Researcher: The target is an HPr family phosphocarrier protein from Planctomycetia, with this sequence: MTELVQTVRREVTLTIENGLHLQPISQIVRCAQSFAAAVTVLHGGKRADAKSAFDLMLLGAECGARMTVEASGADASAALAAIEALFESGFGSLEAAGH

The starting design is a 74-residue minibinder: NNEISALENIDFIINDILKSMPGDQQKAVREAIKKVKEKIKKKGGNKDTEMEIYRILKKIVEDYLKKRKKKKED

Predicted complex (target, then binder):
């Protein structure tokens, strides 16, 4: 029996004034590592493994960046939802840009 | 005080980044970060701490990637 691998994607917006610095990177990595799914963040034609702080740092995403998060694997939908929630909450930070 | 928690999160990320680098580069990064942490204790601000460490890490990684590219060309 062949199990289908689904790739799900969501667009998110980075709302932190100082961009994707170490604190939001830490939250993304910790979150993504808790899932079995492969999670990829896309920005500016670059791809980053969300489980790699090295990759995420090199994206160079700034406040206002529109990014795509892709996930594939058995728990891909849960992983994507969790990552999306981090972006929506502004990573629980007071530095989130005002609405 | 949230200053200690922010530094602990930074250390987690630093260790993850260093796994991707050679051991001699790891020593250089750890010494650079130690100096930054000492400066920040004197100033007392943790928000500036993270951004300063981020800038140092990014520069070190970019320099490492440039050296790797040059080595291939030579």
């Amino acid at each position: 029996m062949t199990e289908l691998v689904q790739t799900v994607r969501r667009e998110v917006t980075l709302t932190i004034e100082n961009g994707l610095h170490l604190q939001p990177i830490s939250q993304i990595v910790r979150c993504a590592q808790s899932f079995a799914a492969a999670v990829t963040v896309l920005h500016g034609g670059k791809r980053a493994d969300a489980k790699s702080a090295f990759d995420l740092m090199l994206l160079g995403a700034e406040c206002g960046a529109r990014m795509t998060v892709e996930a594939s694997g058995a728990d891909a939908s849960a992983a994507l939802a969790a990552i999306e929630a981090l972006f929506e909450s502004g990573f629980g930070s007071l530095e989130a840009a005002g609405h | 005080n949230n200053e200690i928690s922010a530094l602990e999160n930074i250390d987690f990320i630093i260790n993850d980044i260093l796994k991707s680098m050679p051991g001699d580069q790891q020593k250089a990064v750890r010494e650079a970060i130690k100096k930054v942490k000492e400066k920040i204790k004197k100033k007392g601000g943790n928000k500036d701490t993270e951004m300063e460490i981020y800038r140092i890490l990014k520069k070190i990684v970019e320099d490492y990637l440039k050296k790797r590219k040059k080595k291939k060309e030579d």

Where does it sit?

Modeller: On a mostly helical surface, where the target's hydrophobic L22, V29, A53, F54, M57 and L58 lie among polar residues such as H21, S26 and R30. The binder meets it with helices 1 and 3. All structures and changes in binding here come from computation, not measurement.

Researcher: What does Y54->H do in the binder's helix 3?

Modeller: It scores level with the start, which remains the incumbent, the best design so far. Histidine keeps the tyrosine's contacts with target H21 and L22, but the smaller ring gives up M57.

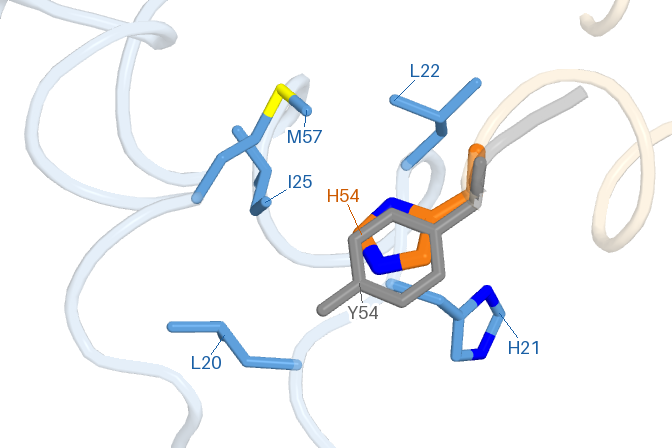
Y54->H, with the old side chain gray, the new one orange, and target L20, H21, L22, I25 and M57 blue. Here and below, any dashes link polar atoms that lie close in one sampled model; the description keeps to bonds found in a majority of the models.

Researcher: And D16->N, S20->K and L65->K together?

Modeller: They are expected to help, and are carried forward. Binder N16 keeps the hydrogen bond to the target's A53 backbone and adds one to K51's, plausibly because an amide can donate where aspartate cannot. Binder K20 still lies against target F54 and gains a salt bridge to D55, while K65 touches target L58 as leucine did. No single replacement can be credited.

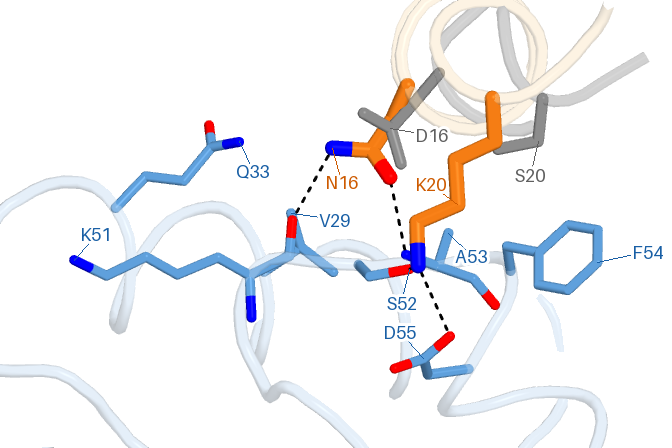
D16->N and S20->K beside target K51, A53, F54 and D55.

Researcher: What about K47->M in helix 3?

Modeller: It scores above the incumbent and takes its place. Lysine only grazed target N18, whereas methionine rests against H21. An uncharged, flexible side chain probably makes a better cover for that ring.

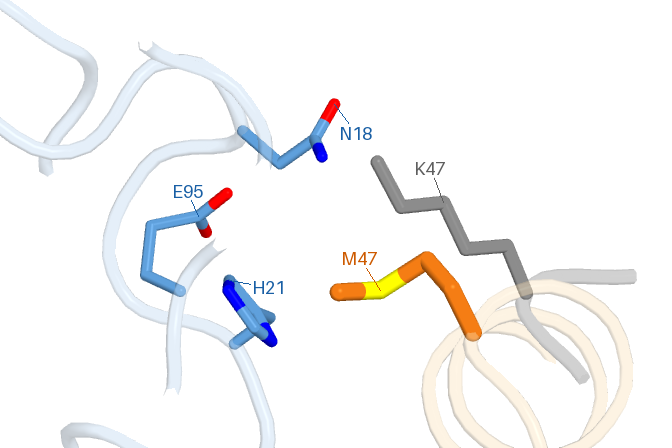
K47->M with target N18, H21 and E95.

Researcher: How does E8->D fare in helix 1?

Modeller: No real change is predicted, so it is not kept. Both acids merely brush target R30, so their length seems to matter little.

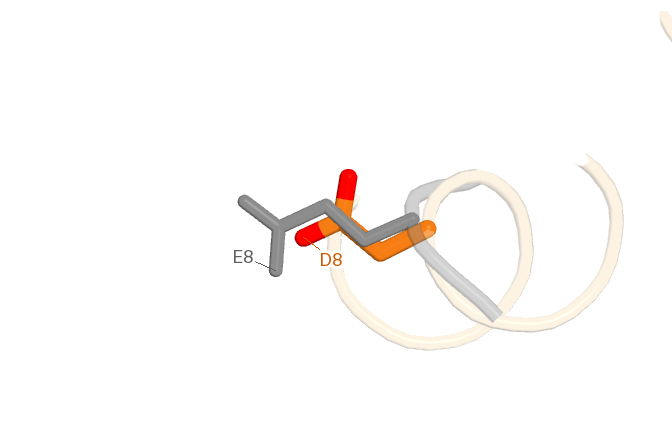
E8->D, with no target residue near enough to draw.

Researcher: Suppose we combine K20->L, E50->S, V61->I and E62->G.

Modeller: That set is expected to hurt and is dropped. Leucine keeps target F54 but cannot form the salt bridge to D55. Target M57 gains binder I61 and loses I17, while binder positions 50 and 62 make only glancing contact before and after. The missing charge pair may contribute, but it is not isolated.

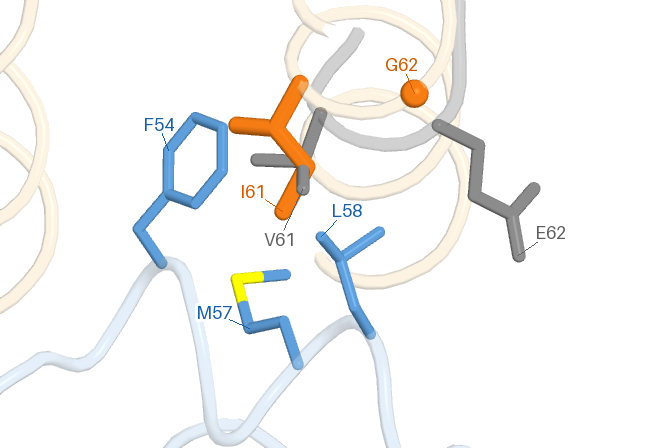
V61->I and E62->G near target F54, M57 and L58.

Researcher: What comes of A6->M, I13->V, Y54->H and E73->A?

Modeller: This trial scores above the incumbent, and all four replacements go forward. In helix 1, valine keeps target L22 and S26 but lets go of I25 and A53. Histidine keeps target H21 and M57 while leaving L20 and L22, and binder I10 regains contact with that L22. Binder positions 6 and 73 have no lasting contact. The contacts do not explain the gain, and Y54->H alone was neutral earlier.

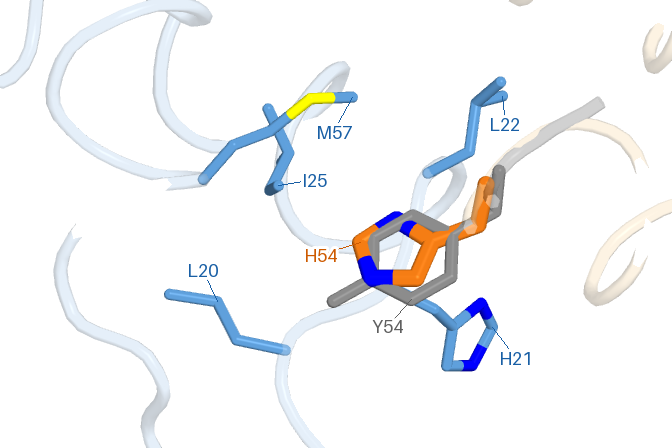
Y54->H among target L20, H21, L22, I25 and M57.

Researcher: And I10->W, F12->G, N16->V and H54->Q?

Modeller: They score far below the incumbent. The variant cannot be placed reliably, so its contacts are unknown. Previously, binder I10 met target L22, F12 covered target S26, V29 and R30, N16 bonded to the target backbone, and H54 touched target H21 and M57. Altering size or polarity at all these points probably disrupts the fit.

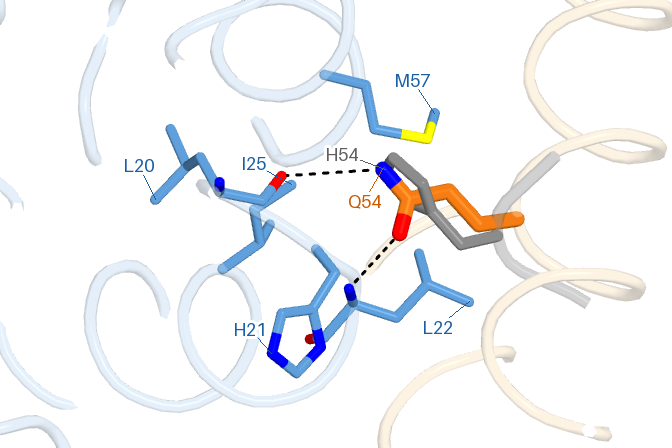
H54->Q with target L20, H21, L22, I25 and M57.

Researcher: How about N9->L, F12->L, E50->L and H54->K?

Modeller: These are expected to hurt greatly, and the incumbent stands. Again, no trustworthy binding arrangement emerges. Leucine side chains cannot reproduce the hydrogen bonds from binder N9 to target S26 and R30, or from binder E50 to target H21 and the Q23 backbone. The binder's rings at 12 and 54 also go, so the blame cannot be assigned.

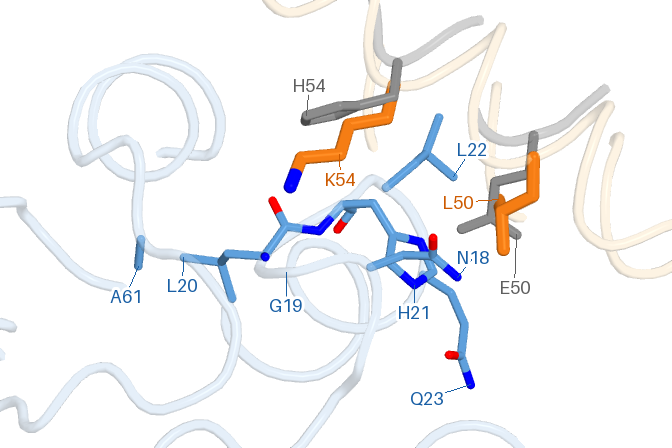
E50->L and H54->K, overlaid on the earlier design's pose, near target H21, L22 and Q23.

Researcher: What does E50->G do alone?

Modeller: It scores below the incumbent. The helix 3 glutamate lay against target L22 and Q23 and hydrogen-bonded to H21 and the Q23 backbone. Glycine makes no stable contact, and its flexibility may also loosen the helix.

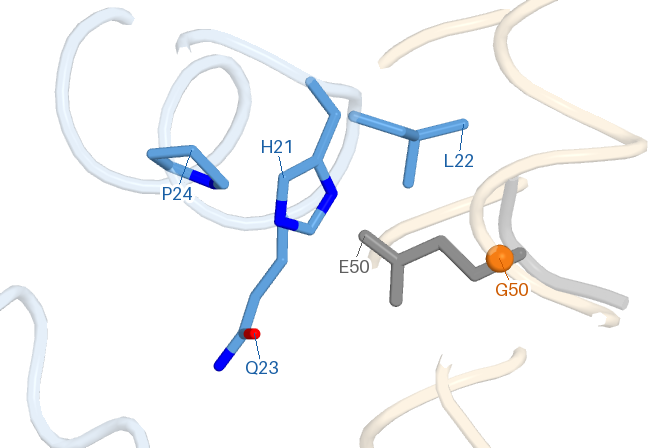
E50->G beside target H21, L22, Q23 and P24.

Researcher: And N9->D with D11->K and K34->A?

Modeller: The combination is expected to hurt, so it is set aside. Binder D9 keeps the hydrogen bond to target S26 and meets R30 through a salt bridge, but binder I10 slips off target L22. Binder positions 11 and 34 have no consistent contact either way. A new salt bridge evidently guarantees nothing, and the cause is unclear.

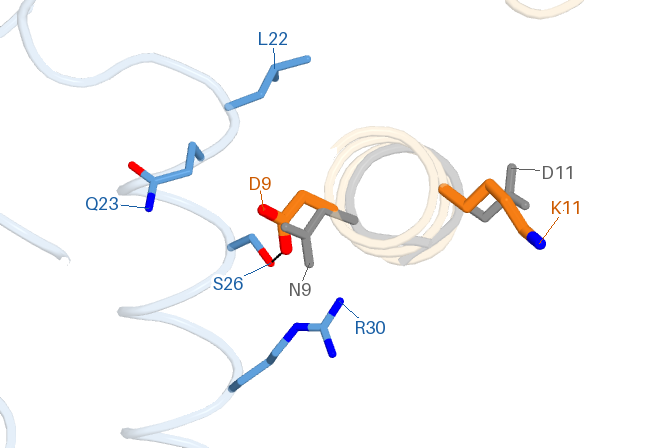
N9->D and D11->K with target L22, Q23, S26 and R30.

Researcher: What happens with K20->R, I53->V and E62->F?

Modeller: They score about even with the incumbent, which stays. Arginine retains target F54 and D55 and extends a salt bridge to D49. Valine touches target L22 as isoleucine did, and phenylalanine settles against target L58, which glutamate only skimmed. The added contacts bring no clear predicted benefit.

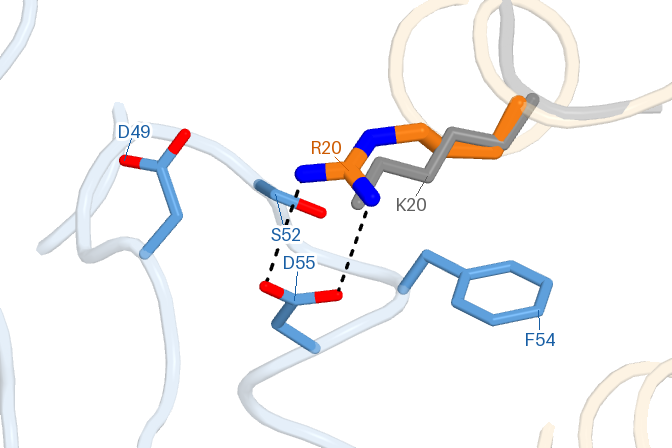
K20->R with target D49, S52, F54 and D55.

Researcher: And E8->D, N9->D and E62->V?

Modeller: These are expected neither to help nor to hurt, and are not adopted. Binder D8 makes a backbone hydrogen bond to target R30, and D9 again pairs with that arginine while keeping target S26. Binder position 62 still hardly reaches target L58. Aspartate at 9 thus seems tolerable in this company.

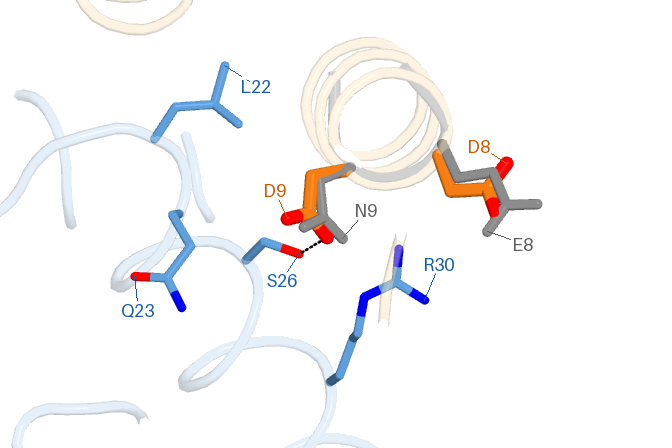
N9->D and E8->D near target L22, Q23, S26 and R30.

Researcher: What if E50->K reverses that charge?

Modeller: The variant scores below the incumbent. Lysine leans on target Q23 but lacks glutamate's hydrogen bonds to H21 and the Q23 backbone, probably because its amine cannot accept them. A new bond from binder N9 to target Q23 apparently does not compensate.

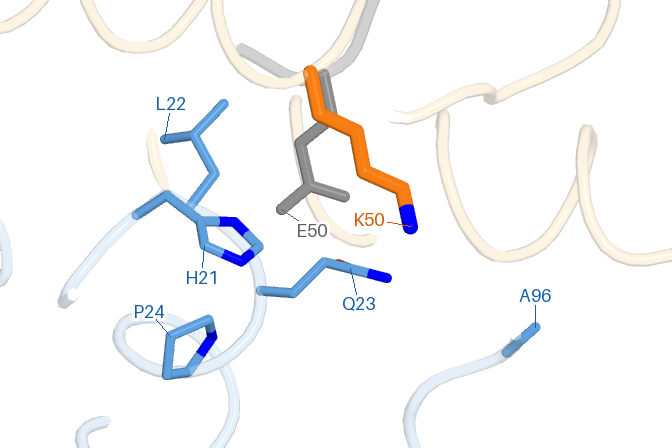
E50->K beside target H21, L22, Q23 and P24.

Researcher: How do E8->D, F12->L, K20->P and E62->R fare?

Modeller: Together they score far below the incumbent. Leucine keeps target S26 and R30 but misses V29. Proline loses the salt bridge to target D55, scarcely meets F54 and may distort helix 1. Binder N9 also loses its bond to target S26, and binder M47 leaves target H21. The replacements at 8 and 62 are peripheral, making those at 12 and 20 likelier causes.

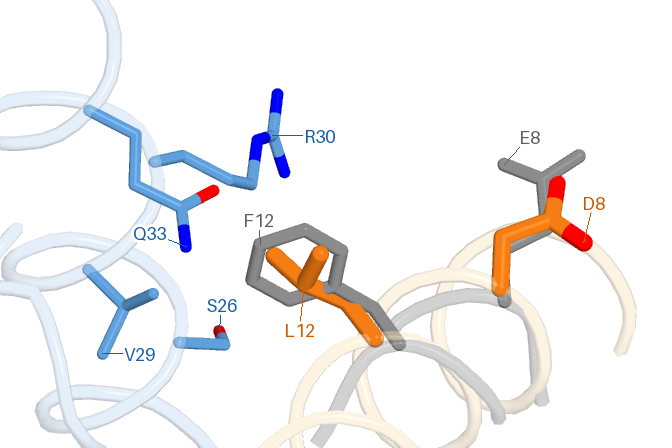
F12->L and E8->D with target S26, V29, R30 and Q33.

Researcher: What about I10->V?

Modeller: It is predicted to make little difference, so isoleucine stays. Valine, a carbon shorter, only just reaches target L22, while binder N9 comes into contact with that leucine and may partly make up for it.

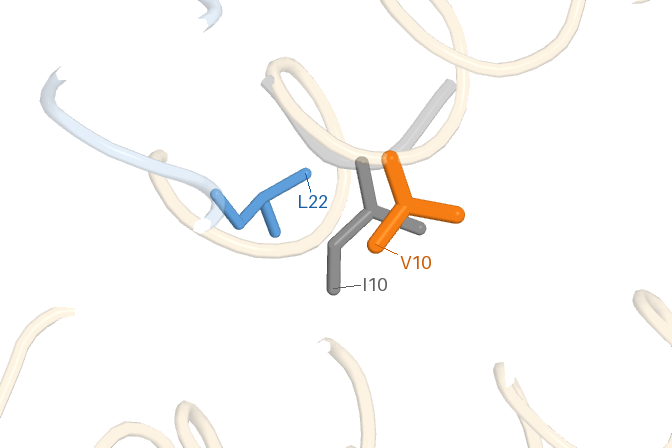
I10->V next to target L22.

Researcher: And F12->H?

Modeller: That is expected to hurt substantially. Phenylalanine spreads from helix 1 across target S26, V29 and R30. Histidine keeps R30 and hydrogen-bonds to Q33, but leaves S26 and V29, and binder N9 also loses target S26. This patch appears to favor a large nonpolar ring over a smaller polar one.

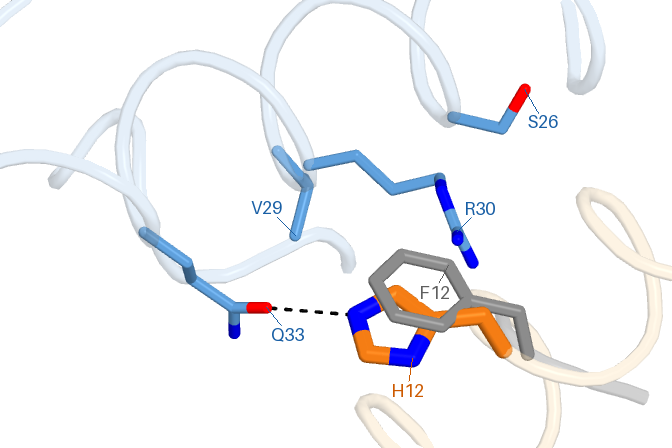
F12->H among target S26, V29, R30 and Q33.

Researcher: What do E8->H, K20->Y, M51->Q and K58->E give?

Modeller: A design that scores far below the incumbent. Tyrosine holds neither target F54 nor D55. Methionine rested on target N18 and H21, whereas glutamine just grazes N18. Binder H8 gains a backbone hydrogen bond to target R30, binder position 58 stays marginal, and I10 loses target L22. Losses on both helices may add up.

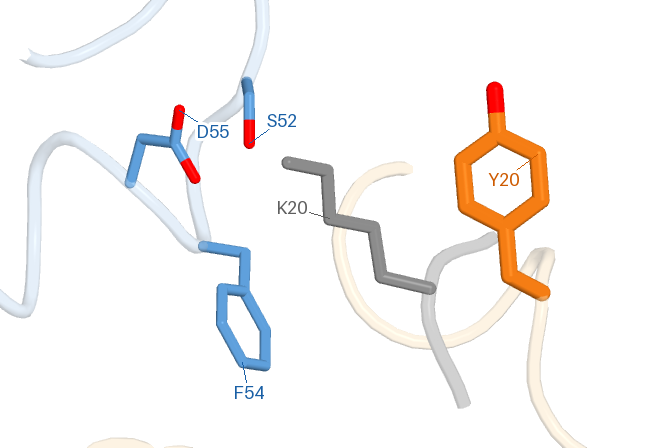
K20->Y beside target S52, F54 and D55.

Researcher: How does I10->S do?

Modeller: It is expected to hurt a great deal. Serine has little of isoleucine's contact with target L22, although binder H54 and L57 now touch that leucine. Valine also made little contact yet was tolerated, so contacts alone do not explain this. A small polar group may be poorly suited to a hydrophobic spot, or may weaken the binder's own packing.

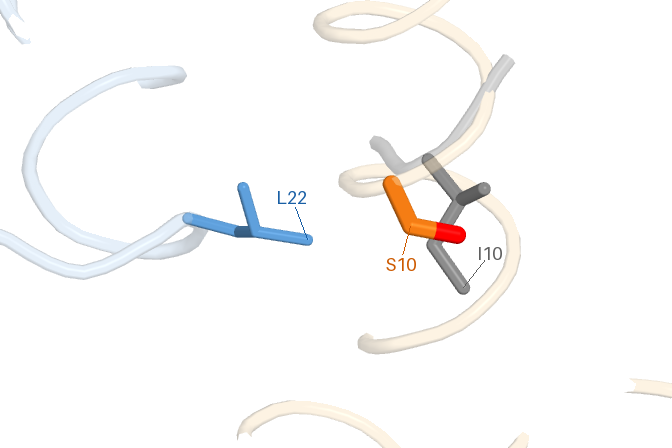
I10->S next to target L22.

Researcher: And E50->F?

Modeller: It scores below the incumbent. The ring only brushes target L22 and Q23 and offers no substitute for glutamate's hydrogen bonds. Together with glycine and lysine, this suggests the position needs a hydrogen-bond acceptor more than bulk.

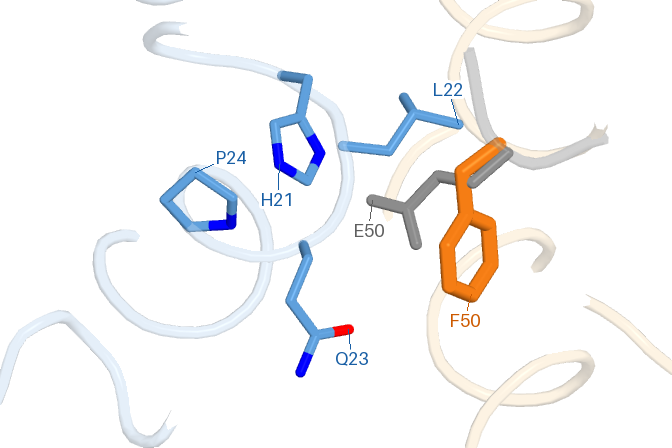
E50->F beside target H21, L22, Q23 and P24.

Researcher: Which design is best overall?

Modeller: The incumbent carrying A6->M, I13->V, D16->N, S20->K, K47->M, Y54->H, L65->K and E73->A. It scores far above the start, and its interface is predicted with confidence. Its sequence is: NNEISMLENIDFVINNILKKMPGDQQKAVREAIKKVKEKIKKKGGNMDTEMEIHRILKKIVEDYKKKRKKKKAD

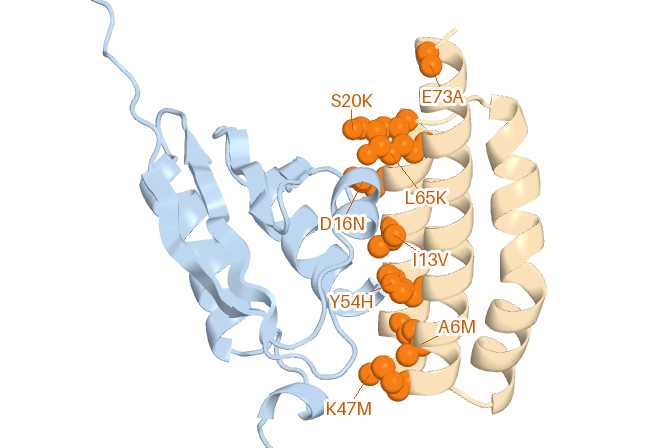
The whole final complex, target pale blue and binder pale orange, with side chains that differ from the start as orange spheres.

Researcher: So what does this target want from a binder?

Modeller: The predictions favor hydrophobic packing bordered by specific polar contacts. On helix 1, that means phenylalanine at 12 over target V29 and R30, isoleucine or valine at 10 near target L22, and I17 against target A53, F54 and M57. On helix 3, they favor methionine at 47 against target H21, and glutamate at 50 to bond with H21 and the Q23 backbone. Binder M51, H54 and V61 continue the packing from target H21 to L58.

With support only from combined replacements, they also favor asparagine at 16 facing the target backbone, lysine or arginine at 20 beside target D55, and a hydrogen-bonding residue at 9 for target S26. They disfavor serine at 10, histidine at 12, giving up glutamate at 50 and, less certainly, removing the positive charge at 20.